Engineer: The target is endoribonuclease YbeY from Pongo abelii: MSLVIRNLQRVIPIRRAPLRSKIEIVRRILGVQKFDLGIICVDNKNIQHINRIYRDRNVPTDVLSFPFHEHLKAGEFPQPDFPDDYNLGDIFLGVEYIFHQCQENEDYNDVLTVTATHGLCHLLGFTHSTEAEWQQMFQKEKAVLDELGRRTGTRLQPLTRGLFGGS

The starting minibinder is: EDIMLLAFRAILRKAENRPGESLEEKIARLERILREAFPDLDPNSREGRKAMRAAEIHARDLFR

Here is the predicted structure of the unmutated complex.
């Protein structure tokens, strides 16, 4: 029942303790604090390589999620039969990619937190393949980030934008 | 630290232990899982050999 954050890159300075603190709050808000969670911070080269062999996309990205429980519907929590199955899976966080995508008016550590929260929602079965799924995920992310912001004194915006596909 | 090994382990962690499987059957099943998850991985490359060894190690851990 732990959150493990591994920093496996040296391109961007990362302070694991602040990130851990915020994601522990996110886990409590989501009610999944009893589940193991891994976050692995990687550079562009390595997340691009993983993305190529996992998703057939040879580009860096902000996050890749490897869920332990693959059959969850959004809004359902895993109900494991065995203690060893209290695991949400792993998030590979593209910290170099996020750094270079970060706008001047954004706090990098906040964008890291928002991106990790987005990945955690994917581990819980949220997707954005349809408009309804986009709305459901956006509503979930916003609720979590609003509450996190209230507890930490910040304003946070979801990554799930363009929920209606634009036009 | 080997980041690709962590990605292979993330996939292998999802595999159920099947108590009636022999060790050889577990190894073959986990290798198939990795090949399906990473279809462009050449099994004869250095990286592909690492993936197959990760499957074998994981299978031995499950078998114990």

Analyst: Every structure and binding outcome here is a computer prediction rather than a measurement.

Engineer: The first round is D40G, in a binder loop. Would you keep it or drop it?

Analyst: D40 has no reliable contacts, since the starting design cannot be confidently placed. Keep it; predicted binding improves greatly, making this the template for further substitutions. G40 hydrogen-bonds through its backbone to target R52 and I53. Glycine's flexibility probably lets the loop approach them.

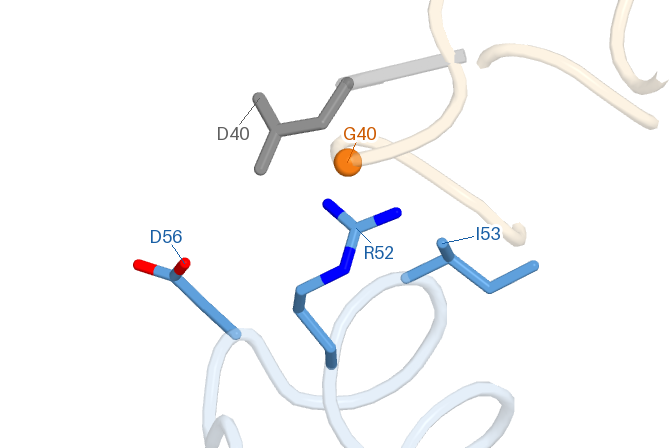
D40G near target R52, I53 and D56, with the old side chain gray, the new one orange and target residues blue. Dashes in these pictures mark polar contacts in a single prediction; the discussion ignores those that don't recur across predictions.

Engineer: Might E1S with A7I bind more poorly?

Analyst: Binder E1 rests against target L8, and A7, in the first helix, against target F92. Yes, much poorer binding is expected, and the placement becomes uncertain. Branched isoleucine may crowd the interface, but either substitution could be responsible.

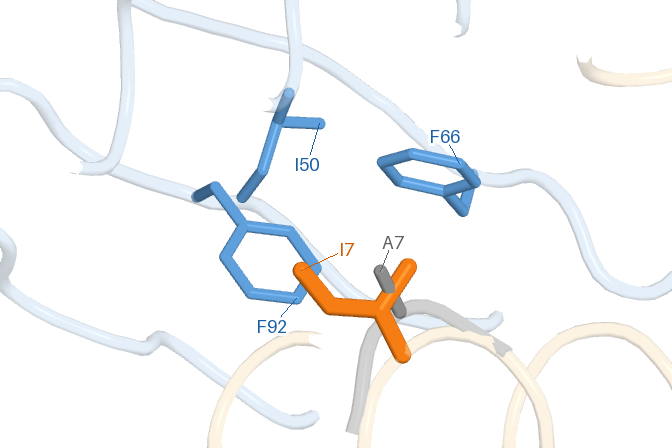
A7I laid onto the template's pose, with target I50, F66 and F92.

Engineer: Does L41K make the binder less effective?

Analyst: L41, in the loop, only grazes target I53. Yes, far less effective by prediction, with no dependable pose. So faint a contact hardly explains that; perhaps leucine supports the loop itself.

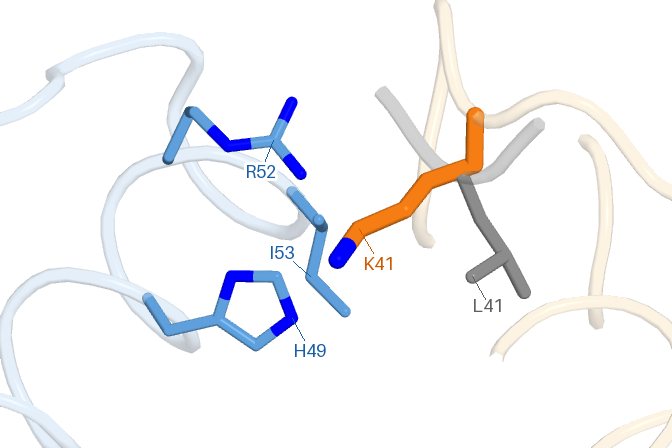
L41K laid onto the template's pose, with target H49, R52 and I53.

Engineer: Is the K14M variant a stronger binder?

Analyst: K14, in the first helix, hydrogen-bonds to the backbone of target P67, lies against F68 and forms a salt bridge with E70. No, it is predicted to be far weaker, without a settled pose. Methionine has similar length but cannot supply either polar interaction, the likely cause.

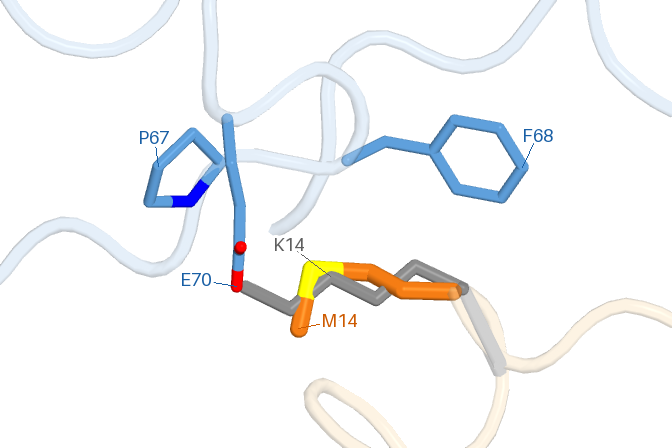
K14M with target P67, F68 and E70.

Engineer: How does K14F change binding?

Analyst: It replaces the same lysine facing target P67, F68 and E70, and sharply erodes predicted binding. Again no trustworthy pose emerges. An aromatic ring might suit F68, but apparently cannot substitute for a charged hydrogen-bond donor.

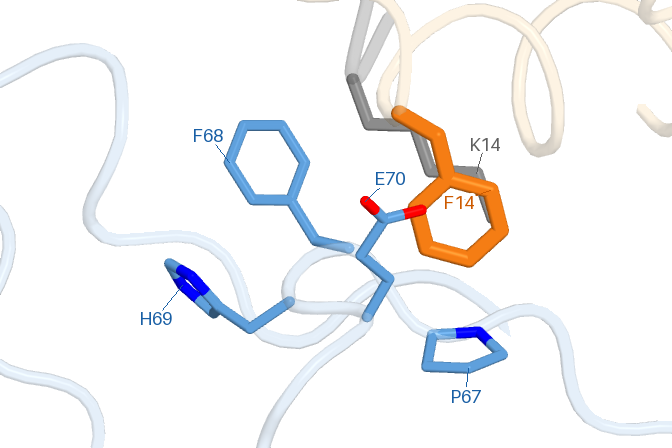
K14F with target P67, F68, H69 and E70.

Engineer: Would you keep or drop I11L?

Analyst: I11, in the first helix, sits against target F66. Drop it; modelled binding suffers badly and the pose becomes unreliable. Leucine is just as large and greasy but branches farther out, so shape probably matters here.

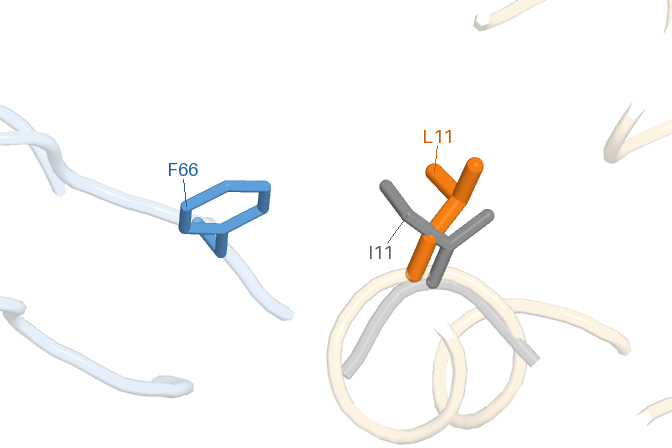
I11L with target F66.

Engineer: Might E1A bind more poorly?

Analyst: E1, at the binder's tip, touches target L8. Yes, poorer binding is expected. Alanine still touches L8, and some contacts appear elsewhere, so the contacts leave this unexplained. Losing the negative charge may matter.

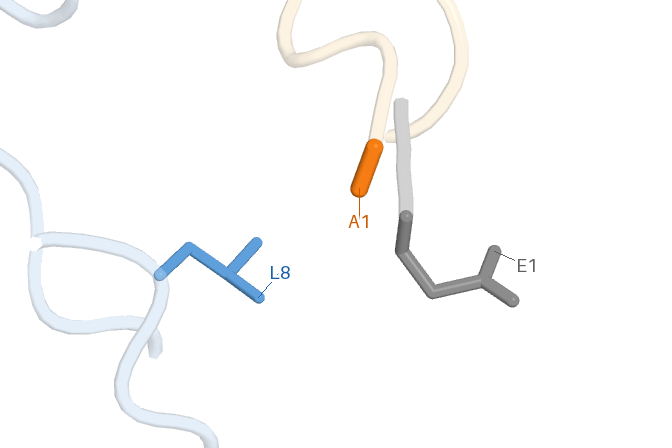
E1A with target L8.

Engineer: Does I11T make the binder less effective?

Analyst: This is the isoleucine against target F66 again. Yes, less effective in the prediction. Threonine scarcely reaches F66, and binder K14 loses its hydrogen bond to target P67. It branches like isoleucine, but is probably too small and polar to cover the ring.

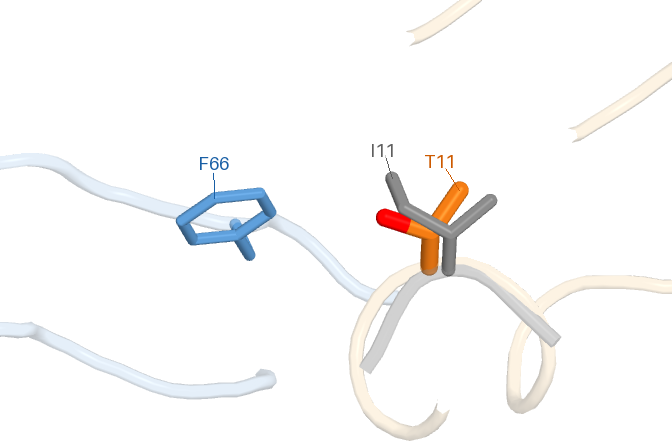
I11T with target F66.

Engineer: Is I3L a stronger binder?

Analyst: I3, early in the first helix, nestles among target L8, V42, N46 and F92. No, it is computed to be much weaker. Leucine trades V42 for I50, while binder L6 and A7 lose target F92. The different branching may nudge the helix out of position.

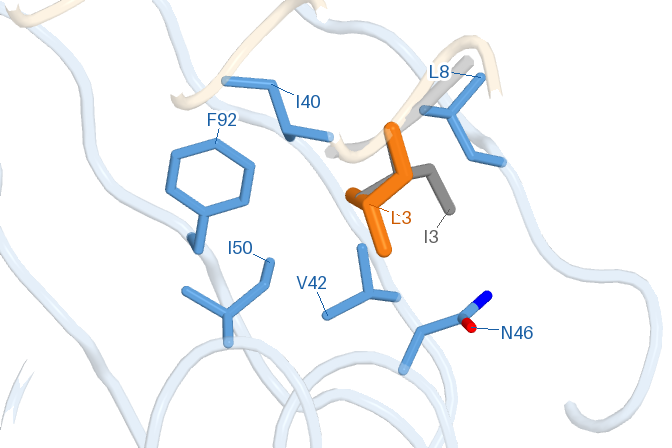
I3L with target L8, I40, V42, N46, I50 and F92.

Engineer: What does L41F do to binding?

Analyst: L41 has only its glancing contact with target I53. The substitution greatly erodes predicted binding. Phenylalanine engages I53 no better, and although other contacts form, binder L6 loses target R6 and binder A10 loses target D90. The bulky ring may shift the whole binder.

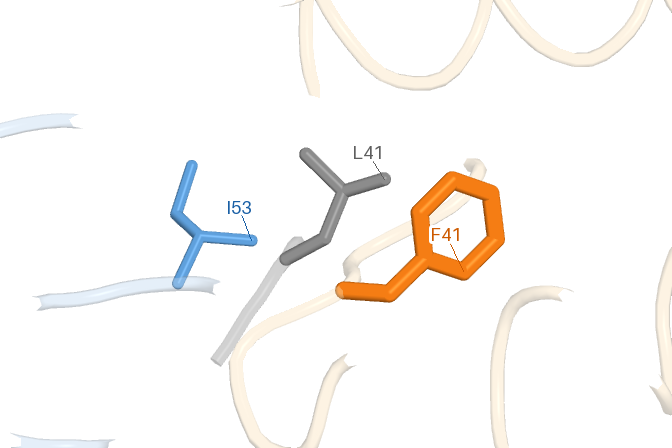
L41F with target I53.

Engineer: Would you keep or drop A7V with A10K?

Analyst: A7 touches target F92, and A10, one helical turn along, touches target F66 and D90. Either way; predicted binding hardly shifts, so the template stays. V7 adds I50 and F66, and K10 forms a salt bridge with D90 but leaves F66. Binder I3 loses target L8, V42 and F92, so gains and losses may cancel.

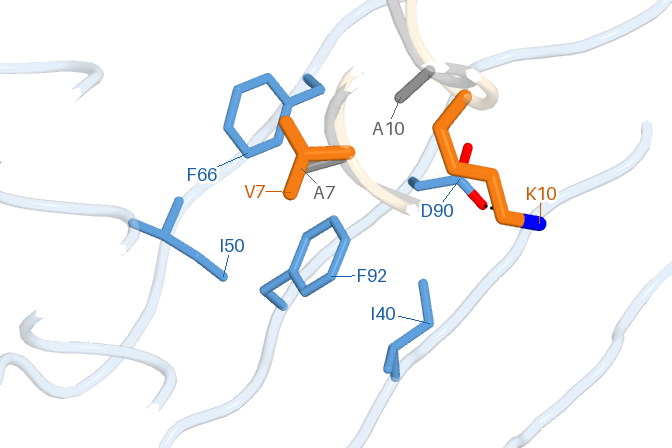
A7V and A10K with target I40, I50, F66, D90 and F92.

Engineer: Might A10G bind more poorly?

Analyst: A10 sets its methyl group against target F66 and D90. Yes, far poorer binding is expected. Glycine loses F66 and only brushes D90. Unlike in the loop, its flexibility is probably a liability here, loosening the helix.

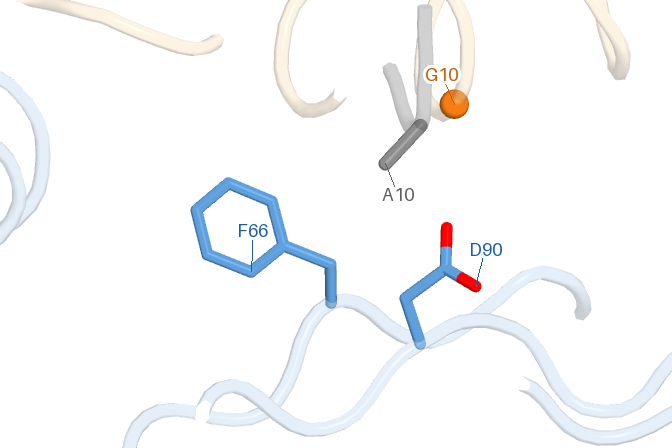
A10G with target F66 and D90.

Engineer: Does M4K with F38V make the binder less effective?

Analyst: M4, in the first helix, meets target H49, I50 and I53; F38, in the loop, meets target I53, Y54 and F66. Yes, predicted to be far less effective, with no convincing placement. Adding charge or removing a ring could each spoil this largely hydrophobic patch, and their effects cannot be separated.

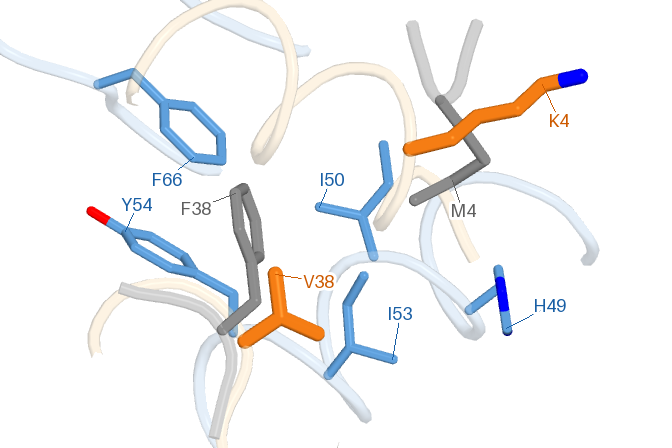
M4K and F38V laid onto the template's pose, with target H49, I50, I53, Y54 and F66.

Engineer: Is A7V alone a stronger binder?

Analyst: The alanine touches just target F92. No, the variant is predicted to be weaker. Valine reaches I50 and F66 too, but binder K14 loses its hydrogen bond to target P67, which may outweigh the extra packing. This suggests A10K compensates for valine in the earlier pair.

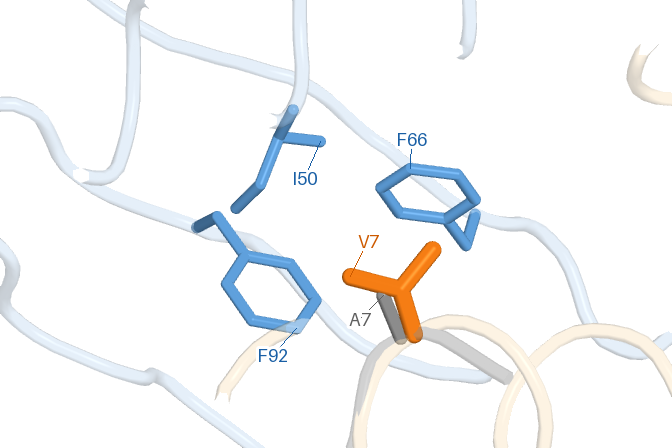
A7V with target I50, F66 and F92.

Engineer: How does I3V with A7L change binding?

Analyst: I3 contacts target L8, V42, N46 and F92, sharing F92 with A7. The pair boosts predicted binding and becomes the template. V3 gives up F92, while L7 spans I50, F66 and F92; binder M4 and L6 shed some contacts. Shrinking one side chain may make room for its larger neighbor, though neither earns the credit alone.

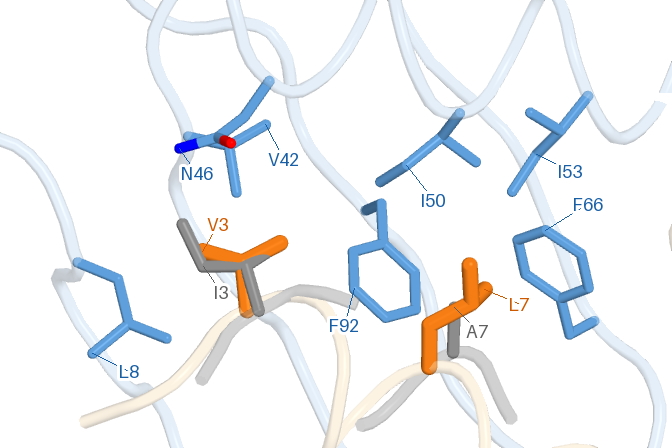
I3V and A7L with target L8, V42, N46, I50, I53, F66 and F92.

Engineer: Would you keep or drop F38M with E47Q?

Analyst: F38 now leans on target I53 and Y54, and E47, in the third helix, hydrogen-bonds to target H49. Drop it; computed binding suffers heavily. M38 loses Y54, Q47 loses the hydrogen bond, and binder K14 loses its bond to target P67. The missing ring, the missing charge or both could be responsible.

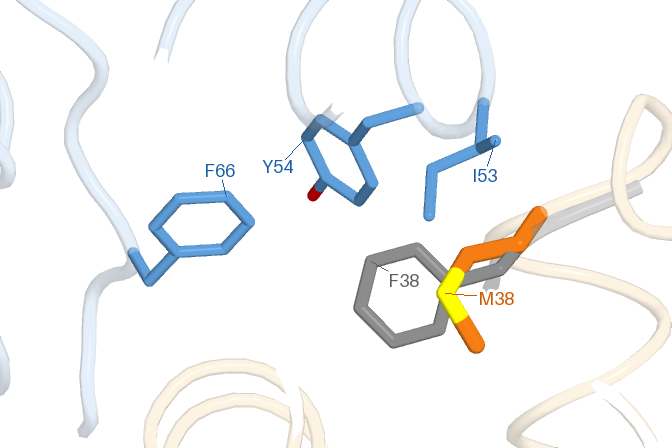
F38M with target I53, Y54 and F66.

Engineer: Might K14R bind more poorly?

Analyst: K14 still engages target P67, F68 and E70. No; the model says it should bind better, and it becomes the template. Arginine keeps the same contacts, so they alone don't explain the gain. Its broad, charged end may hold the backbone and E70 more securely.

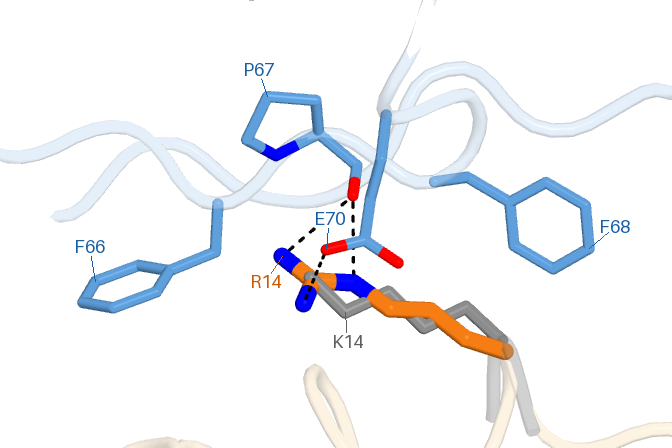
K14R with target F66, P67, F68 and E70.

Engineer: Does E47D make the binder less effective?

Analyst: E47 both hydrogen-bonds to and rests against target H49. No; it is predicted to be about equally effective, and the template stays. Aspartate loses the packing but keeps the hydrogen bond, suggesting that the acidic group matters more than length.

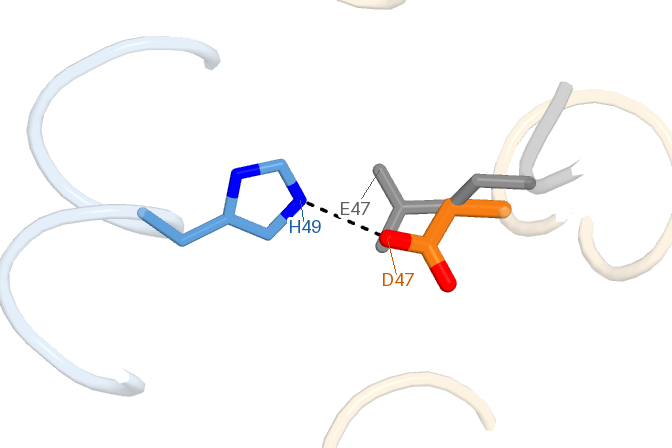
E47D with target H49.

Engineer: Is E16H a stronger binder?

Analyst: E16, in the loop after the first helix, has no lasting target contact. No, it should bind about as well by prediction, so it isn't carried forward. Histidine touches target F82 and hydrogen-bonds to D85, but these peripheral contacts seem to add little.

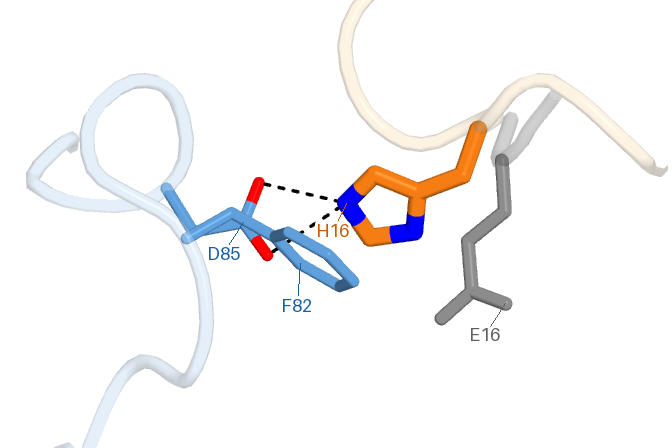
E16H with target F82 and D85.

Engineer: Which design comes out best?

Analyst: The one carrying D40G, I3V, A7L and K14R, with a confident modelled interface and far better predicted binding than the start: EDVMLLLFRAILRRAENRPGESLEEKIARLERILREAFPGLDPNSREGRKAMRAAEIHARDLFR

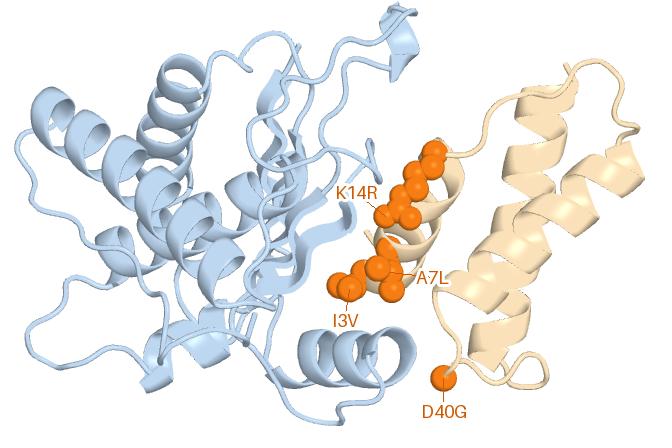
The final complex, with the target pale blue, the binder pale orange and side chains that differ from the start as orange spheres.

Engineer: What does this target want from a binder?

Analyst: The predictions favor a helix with closely fitted hydrophobic side chains: binder V3 against target L8 and V42, paired with L7 across I50, F66 and F92, and I11 on F66. Position 14 needs positive charge, preferably arginine, for the target's P67 backbone and E70. Binder E1 and R13 add salt bridges to target R6 and D90.

In the loop, they favor glycine at 40, bonding to the backbone of target I53, and leucine at 41. Binder M4 by target H49, F38 on target I53 and Y54, and an acid at 47 facing H49 look worth retaining, though that evidence comes largely from paired substitutions.

They disfavor uncharged side chains at 14, glycine at 10, alanine at 1, leucine at 3 or 11, threonine at 11, valine alone at 7, and lysine or phenylalanine at 41. Extra contacts appear to help only when the existing fit and key polar bonds survive.